User: The target is a NUDIX domain-containing protein from Halobacterium.

Target sequence: MDDYALVLNVDAAVVRGDDYLVVKRSSEEEHAAGTLSFPGRKVDSDALGDAIRETARREDHDEVGVETGVVEYVTGSPFTANESTECLNVVVHCEYESGEPEVREPEEVADVFWLGYDELADHKDVPEQVREYADAVEASR

Starting nanobody, numbered sequentially: DVQLQASGGGSVQAGGSLRLSCVASQNISSFKSVGWYRQVPGSQRERVALIYLDRISYAGSVEGRFTISRDNAKNSIYLQMNNLKPEDSAVYYCRASSDTLYWGQGTQVTVSS

This is the structural model for those sequences.
Amino acid sequence: MDDYALVLNVDAAVVRGDDYLVVKRSSEEEHAAGTLSFPGRKVDSDALGDAIRETARREDHDEVGVETGVVEYVTGSPFTANESTECLNVVVHCEYESGEPEVREPEEVADVFWLGYDELADHKDVPEQVREYADAVEASR
Amino acid sequence: DVQLQASGGGSVQAGGSLRLSCVASQNISSFKSVGWYRQVPGSQRERVALIYLDRISYAGSVEGRFTISRDNAKNSIYLQMNNLKPEDSAVYYCRASSDTLYWGQGTQVTVSS
């Protein structure tokens, strides 16, 4: 084992009271079109400081137009992408502070809206991984 | 594939206790998420208690009064409900999730004042 580096992705569960901010994936996506997920982005290799928290806050602003304050670690899920790329998906809980959610990256996101946990927990368009993440966030708060 | 059978509901006076049981037809030790939900007519189903791995979360309205647990050896999930209030009256459903989501059929809890 010559290398333990992982590609790091951050999924930001933005929470306002009992509601989670979800994105609906664009019909232009080859896979997973129309599914619901959290905003997410890979951590850049040149990120400085608190890379996980800063990536989450930047994604919240850049993809969906909201500002968040407290960012707390929830869980990490390793996976292999493209048959060989070792990845870690880190889920964080972001406390909503301000901003009206909007689609800022329409090539990837068709819609953005608030959805209560009880709806997420049993929603037909939520992939199993995202449902697990929603349960993890809910169980941490 | 997996069937969940909830039981233990019934009628009780306010201040009383009930213990709900949910028995799975298969081994549940690999289920990361198990929980109890409840529903009153005309409302959406709401989370009562949730275990995700080593973490437990309760709805604010039941915290301190209800206790969720699981017994993997018995393929069972439990909800101990103490100091019951009329507002706790509902159909209670157990839920288990892994790569698939499973719901039990529900068991009625009725709390009279």

Model: All structures and binding changes here are computed, reflecting how a model rates each variant's interface, and none is measured.

User: The first design changes the binder's Arg55 to Lys, Ile56 to Lys, Asp99 to Glu and Thr100 to Ser. What happens?

Model: On the target, Arg55 hydrogen-bonds to the Val74 backbone and rests against Ala139. Ile56 grazes Ala139, Asp99 grazes Glu128, and Thr100 has no steady partner. The design ranks better and becomes the incumbent. Lys55 keeps Ala139 but drops the hydrogen bond, and Ser100 just reaches Glu128, so the contacts don't explain the gain.

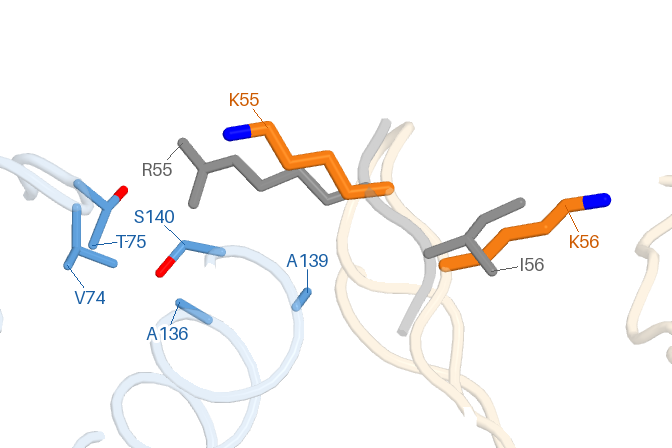
Arg55 to Lys and Ile56 to Lys, with old side chains gray, new ones orange, and target residues, including Val74 and Ala139, blue. Here and below, any dashes link polar atoms that lie close in one sampled model; the discussion ignores those that don't recur across predictions.

User: What about Leu50 to Trp?

Model: Leu50, in CDR2, lies against target Asp135. The modelled interaction gets much weaker, with no reliable placement of the binder. The indole is probably too bulky here.

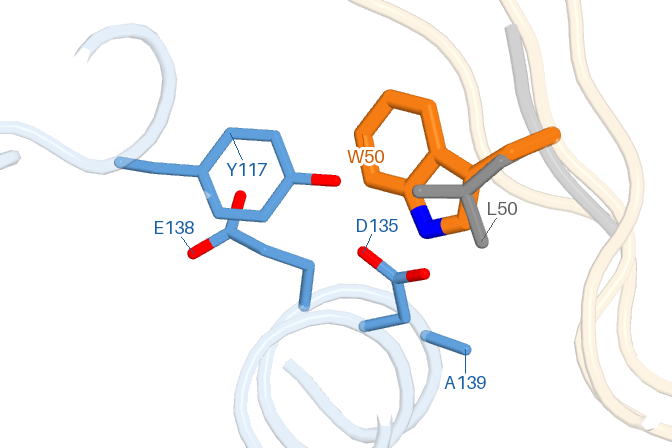
Leu50 to Trp, overlaid on the earlier pose near target Asp135 and Glu138.

User: And Lys55 to Ser with Leu101 to Val?

Model: Lys55 contacts target Ala139, and Leu101, in CDR3, contacts target Arg131. This design ranks far worse, and its position is uncertain. Shorter side chains may fail to reach those partners, though either substitution could be responsible.

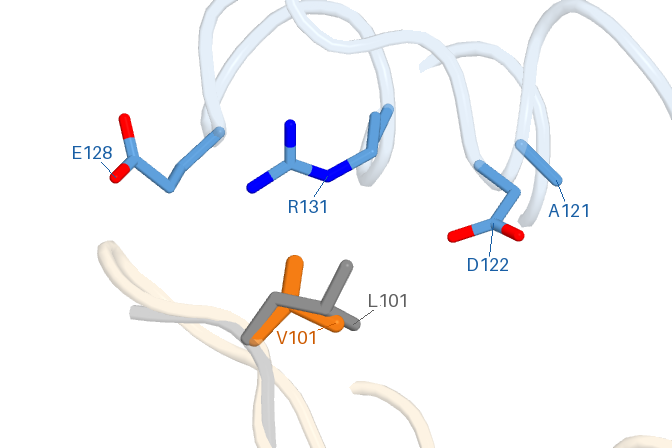
Leu101 to Val, overlaid on the earlier pose near target Glu128 and Arg131.

User: How about Ser57 to Asp and Ser100 to Ile?

Model: Ser57 hydrogen-bonds to the backbone of target Glu138, while Ser100 brushes target Glu128. The pair is predicted to impair binding severely, leaving no dependable structure. Asp57 may be repelled by Glu138, but its effect isn't isolated.

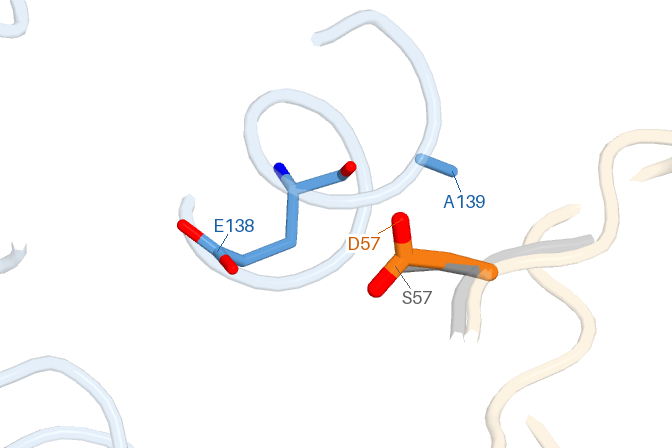
Ser57 to Asp, overlaid on the earlier pose near target Glu138 and Ala139.

User: What do Tyr52 to Asn and Ser57 to Tyr do?

Model: Tyr52 lies across target Glu132, Asp135 and Ala136, hydrogen-bonding to Glu132, and Ser57 holds the Glu138 backbone. Predicted binding is far worse, and the new contacts are uncertain. Asn may cover too little of the helix, or Tyr57 may crowd it.

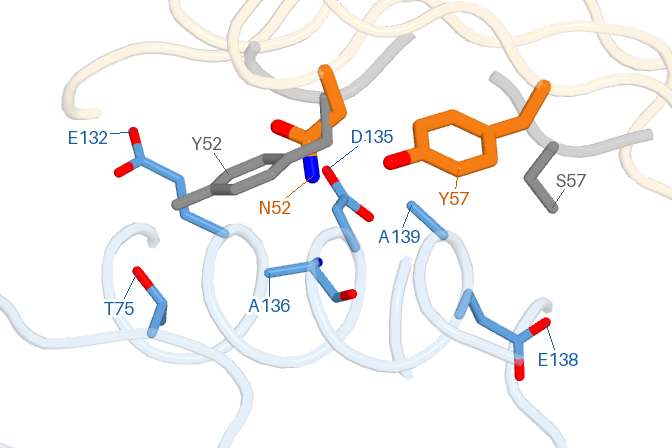
Tyr52 to Asn and Ser57 to Tyr, with target Glu132, Asp135 and Glu138.

User: And Ser33 to Ile with Ser98 to Arg?

Model: Ser33, in CDR1, hydrogen-bonds to target Asp135, and Ser98 skims target Glu128 and Glu132. The design ranks far worse and has no trustworthy placement. Ile lacks a hydroxyl to offer the carboxylate, a plausible cause, although Arg98 may contribute.

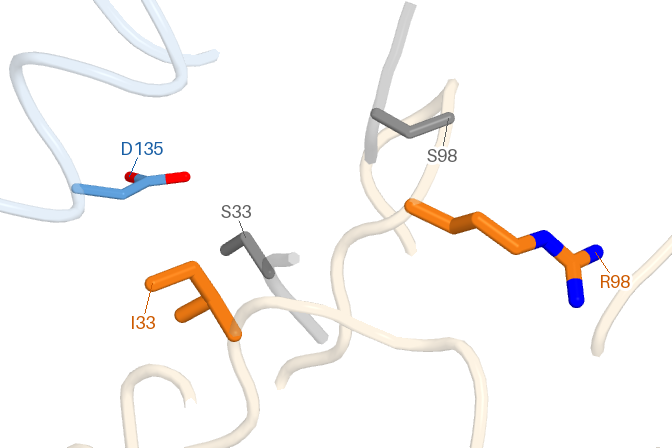
Ser33 to Ile and Ser98 to Arg, with target Asp135.

User: What about Ser57 to Val alone?

Model: This replaces the serine bonded to the target's Glu138 backbone, and the modelled interaction gets weaker. Val57 rests on target Ala139 without that bond. Binder Ser97 gains a hydrogen bond to target Glu128, but Tyr52 and Arg95 lose theirs to Glu132 and Ala121. The branched side chain may nudge the binder along the helix.

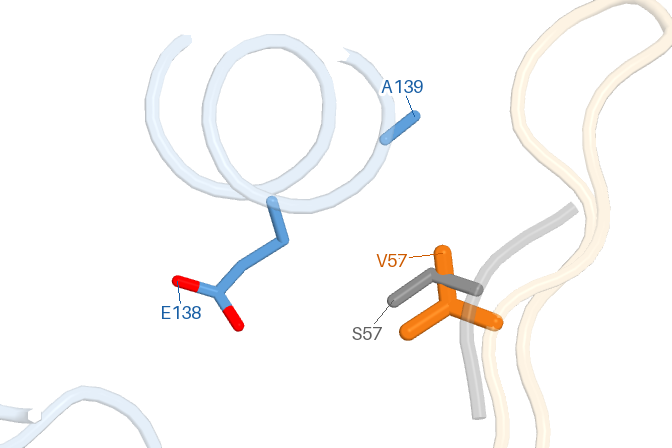
Ser57 to Val beside target Glu138 and Ala139.

User: How does a design with Leu50 to Ser, Tyr52 to Ser, Ser98 to Gln and Ser100 to Asn fare?

Model: Leu50 and Tyr52 cover the target helix around Asp135, while both original serines lightly touch target Glu128. It ranks far below the incumbent, with no well-defined complex. Lost CDR2 packing is a likely reason, though the substitutions can't be separated.

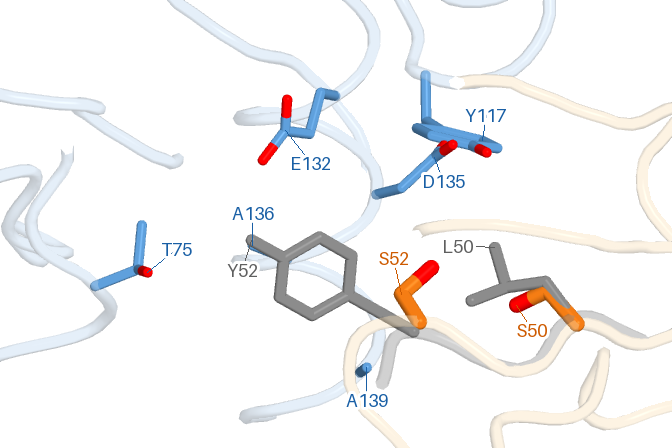
Tyr52 to Ser and Leu50 to Ser, overlaid on the earlier pose near target Glu132 and Asp135.

User: And Leu50 to Arg, Tyr52 to Lys, Lys55 to Tyr and Leu101 to Tyr?

Model: The CDR2 residues contact target Glu132, Asp135, Ala136 and Ala139, and Leu101 meets Arg131. This combination is predicted to bind far worse, and its placement is unreliable. Positive charge might seem to suit an acidic helix, but it may be no replacement for a close fit.

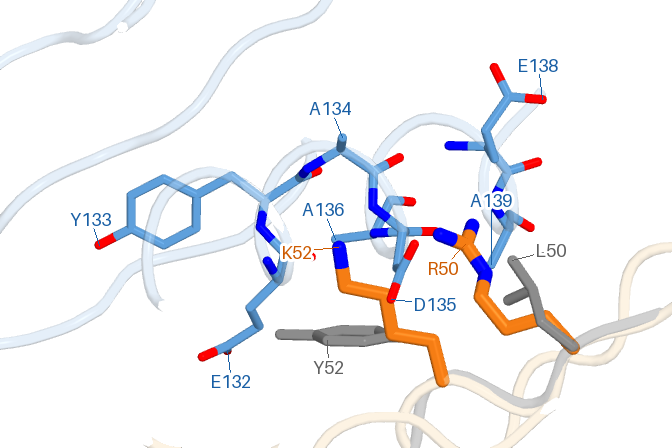
Tyr52 to Lys and Leu50 to Arg, overlaid on the earlier pose near target Glu132, Asp135 and Glu138.

User: What follows from Ser33 to Asn and Arg95 to Phe?

Model: Both engage target Asp135, Ser33 by a hydrogen bond and Arg95 by a salt bridge. The modelled interaction weakens sharply, and no clear arrangement emerges. The carboxylate probably loses its polar partners.

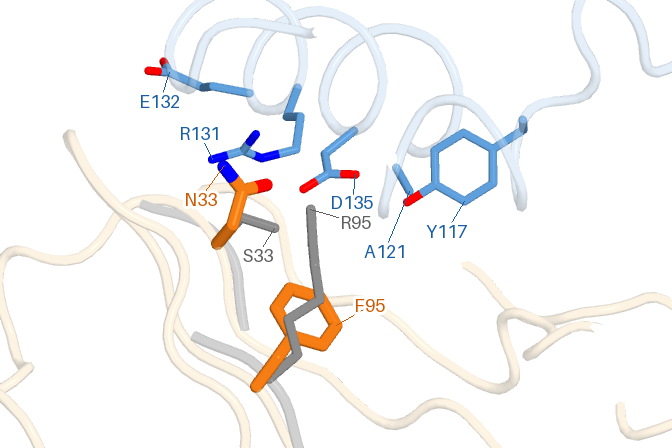
Arg95 to Phe and Ser33 to Asn, overlaid on the earlier pose near target Ala121 and Asp135.

User: What about Arg95 to Gln by itself?

Model: Besides pairing with Asp135, Arg95 hydrogen-bonds to the target's Ala121 backbone and sits near the like-charged Arg131. The design ranks worse. Gln95 only grazes Arg131 and Asp135, although binder Gln44 gains contact with target Asp118 and Glu119. Arginine's bonds apparently outweigh any repulsion.

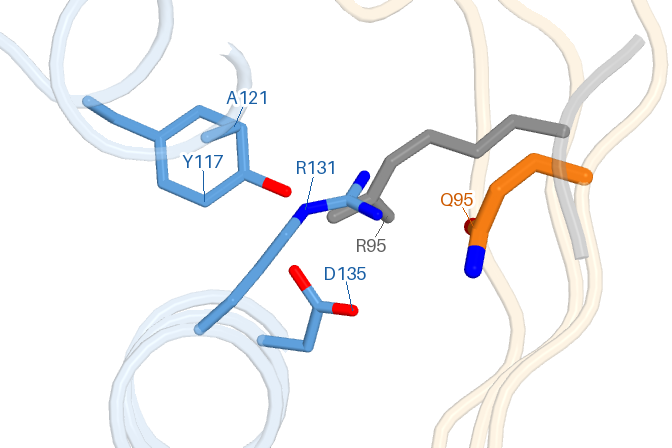
Arg95 to Gln beside target Ala121, Arg131 and Asp135.

User: And Leu101 to Phe?

Model: Leu101 leans on target Arg131. The substitution is predicted to improve binding and joins the incumbent. Phe101 spans target Glu128 and Arg131, and binder Arg45 gains a salt bridge to target Asp122, though Tyr52 loses its hydrogen bond. The broader ring probably covers more of the nonpolar stems of Glu128 and Arg131.

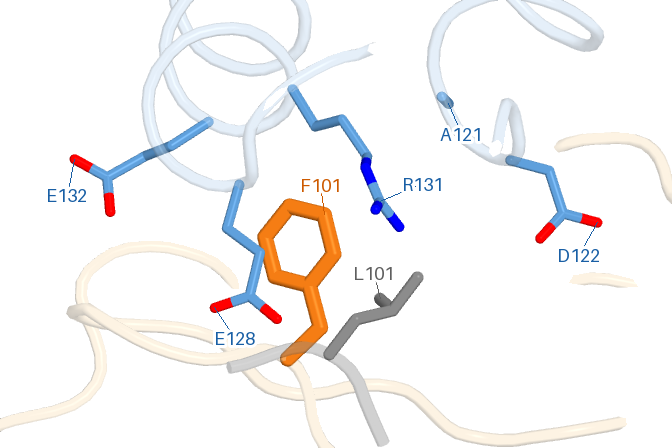
Leu101 to Phe beside target Glu128, Arg131 and Glu132.

User: What does Lys55 to Tyr do alone?

Model: Lys55 sits against target Ala139. The design is predicted to bind much worse, with no dependable geometry. A rigid ring may fit poorly at the helix end, or the lost positive charge may matter.

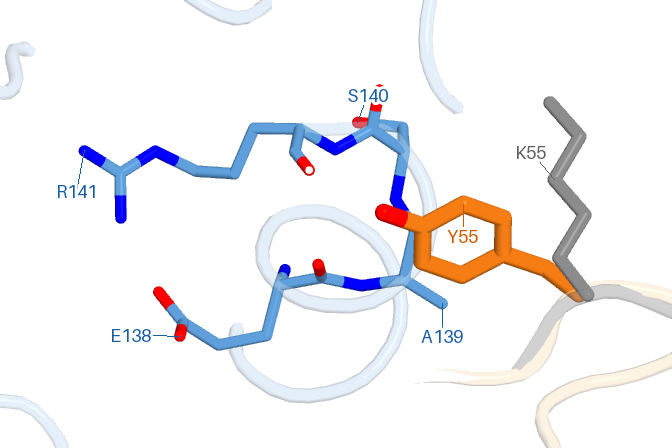
Lys55 to Tyr, overlaid on the earlier pose near target Ala139 and Ser140.

User: How about Ser57 to Gly?

Model: In this incumbent, Ser57 rests against target Ala139. The design ranks far worse. Gly57 hardly reaches Glu138 or Ala139, and binder Phe101 loses its packing against target Glu128. Glycine may leave a gap or loosen the backbone.

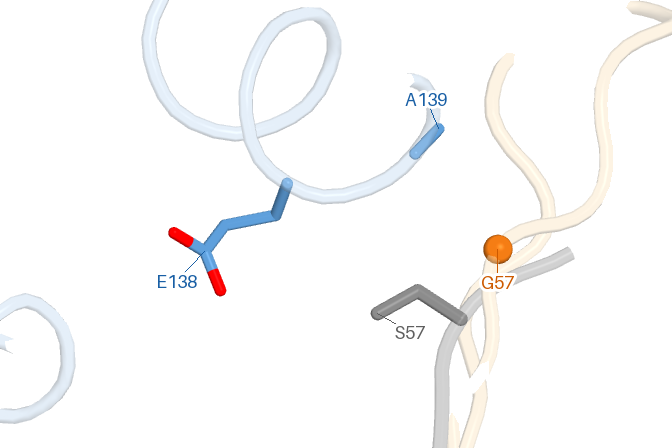
Ser57 to Gly beside target Glu138 and Ala139.

User: And Ser97 to Phe with Glu99 to Asp?

Model: These CDR3 residues only brush target Glu132 and Glu128, respectively. The modelled interaction gets stronger, making this the incumbent. Phe97 presses against Glu132 and Tyr52 regains its hydrogen bond there, while Asp99 stays peripheral and Arg45 loses its salt bridge. The added packing may explain the gain, but neither substitution is tested alone.

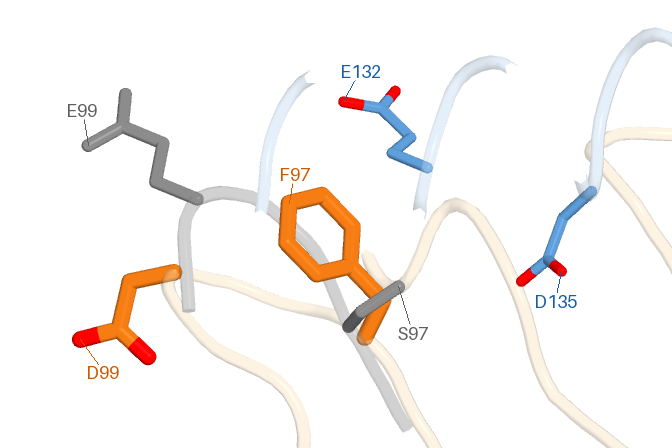
Ser97 to Phe and Glu99 to Asp, with target Glu132 and Asp135.

User: Which design is best overall?

Model: That incumbent, which ranks far better than the start. It carries Arg55 to Lys, Ile56 to Lys, Ser97 to Phe, Thr100 to Ser and Leu101 to Phe, with position 99 back at Asp.

Its sequence: DVQLQASGGGSVQAGGSLRLSCVASQNISSFKSVGWYRQVPGSQRERVALIYLDKKSYAGSVEGRFTISRDNAKNSIYLQMNNLKPEDSAVYYCRAFSDSFYWGQGTQVTVSS

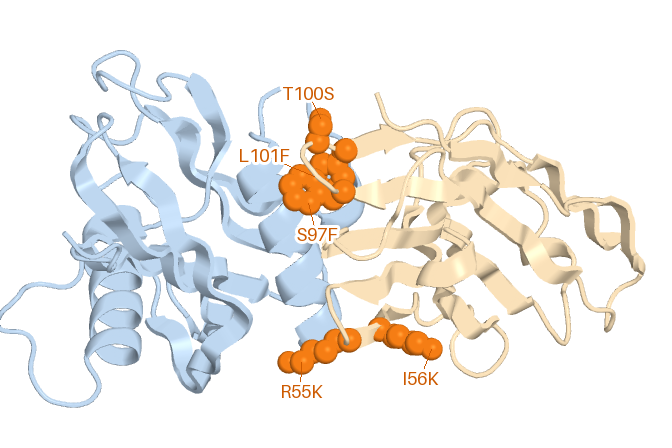
The whole final complex, with the target pale blue, the binder pale orange and side chains that differ from the start as orange spheres.

User: What does this target want from a binder?

Model: The predictions favor polar anchors and close packing along its acidic helix from Glu128 to Ala139. Target Asp135 is central, met by the binder's Arg95 charge, Ser33 hydroxyl and moderately sized Leu50. Aromatic rings at binder positions 52, 97 and 101 cover the helix around Glu132, with Phe101 supported by a single substitution. Near target Glu138 and Ala139, the predictions favor Lys55 and a small, polar Ser57. Framework residues Tyr37, Gln44, Arg47 and Trp103 contact the neighboring target helix, Tyr117 to Asp122, but are never varied.

The predictions argue against Trp at 50, Tyr at 55, Val or Gly at 57, and Gln at 95. Replacing Ser33 or Tyr52 also looks unfavorable, although that evidence comes only from combined substitutions.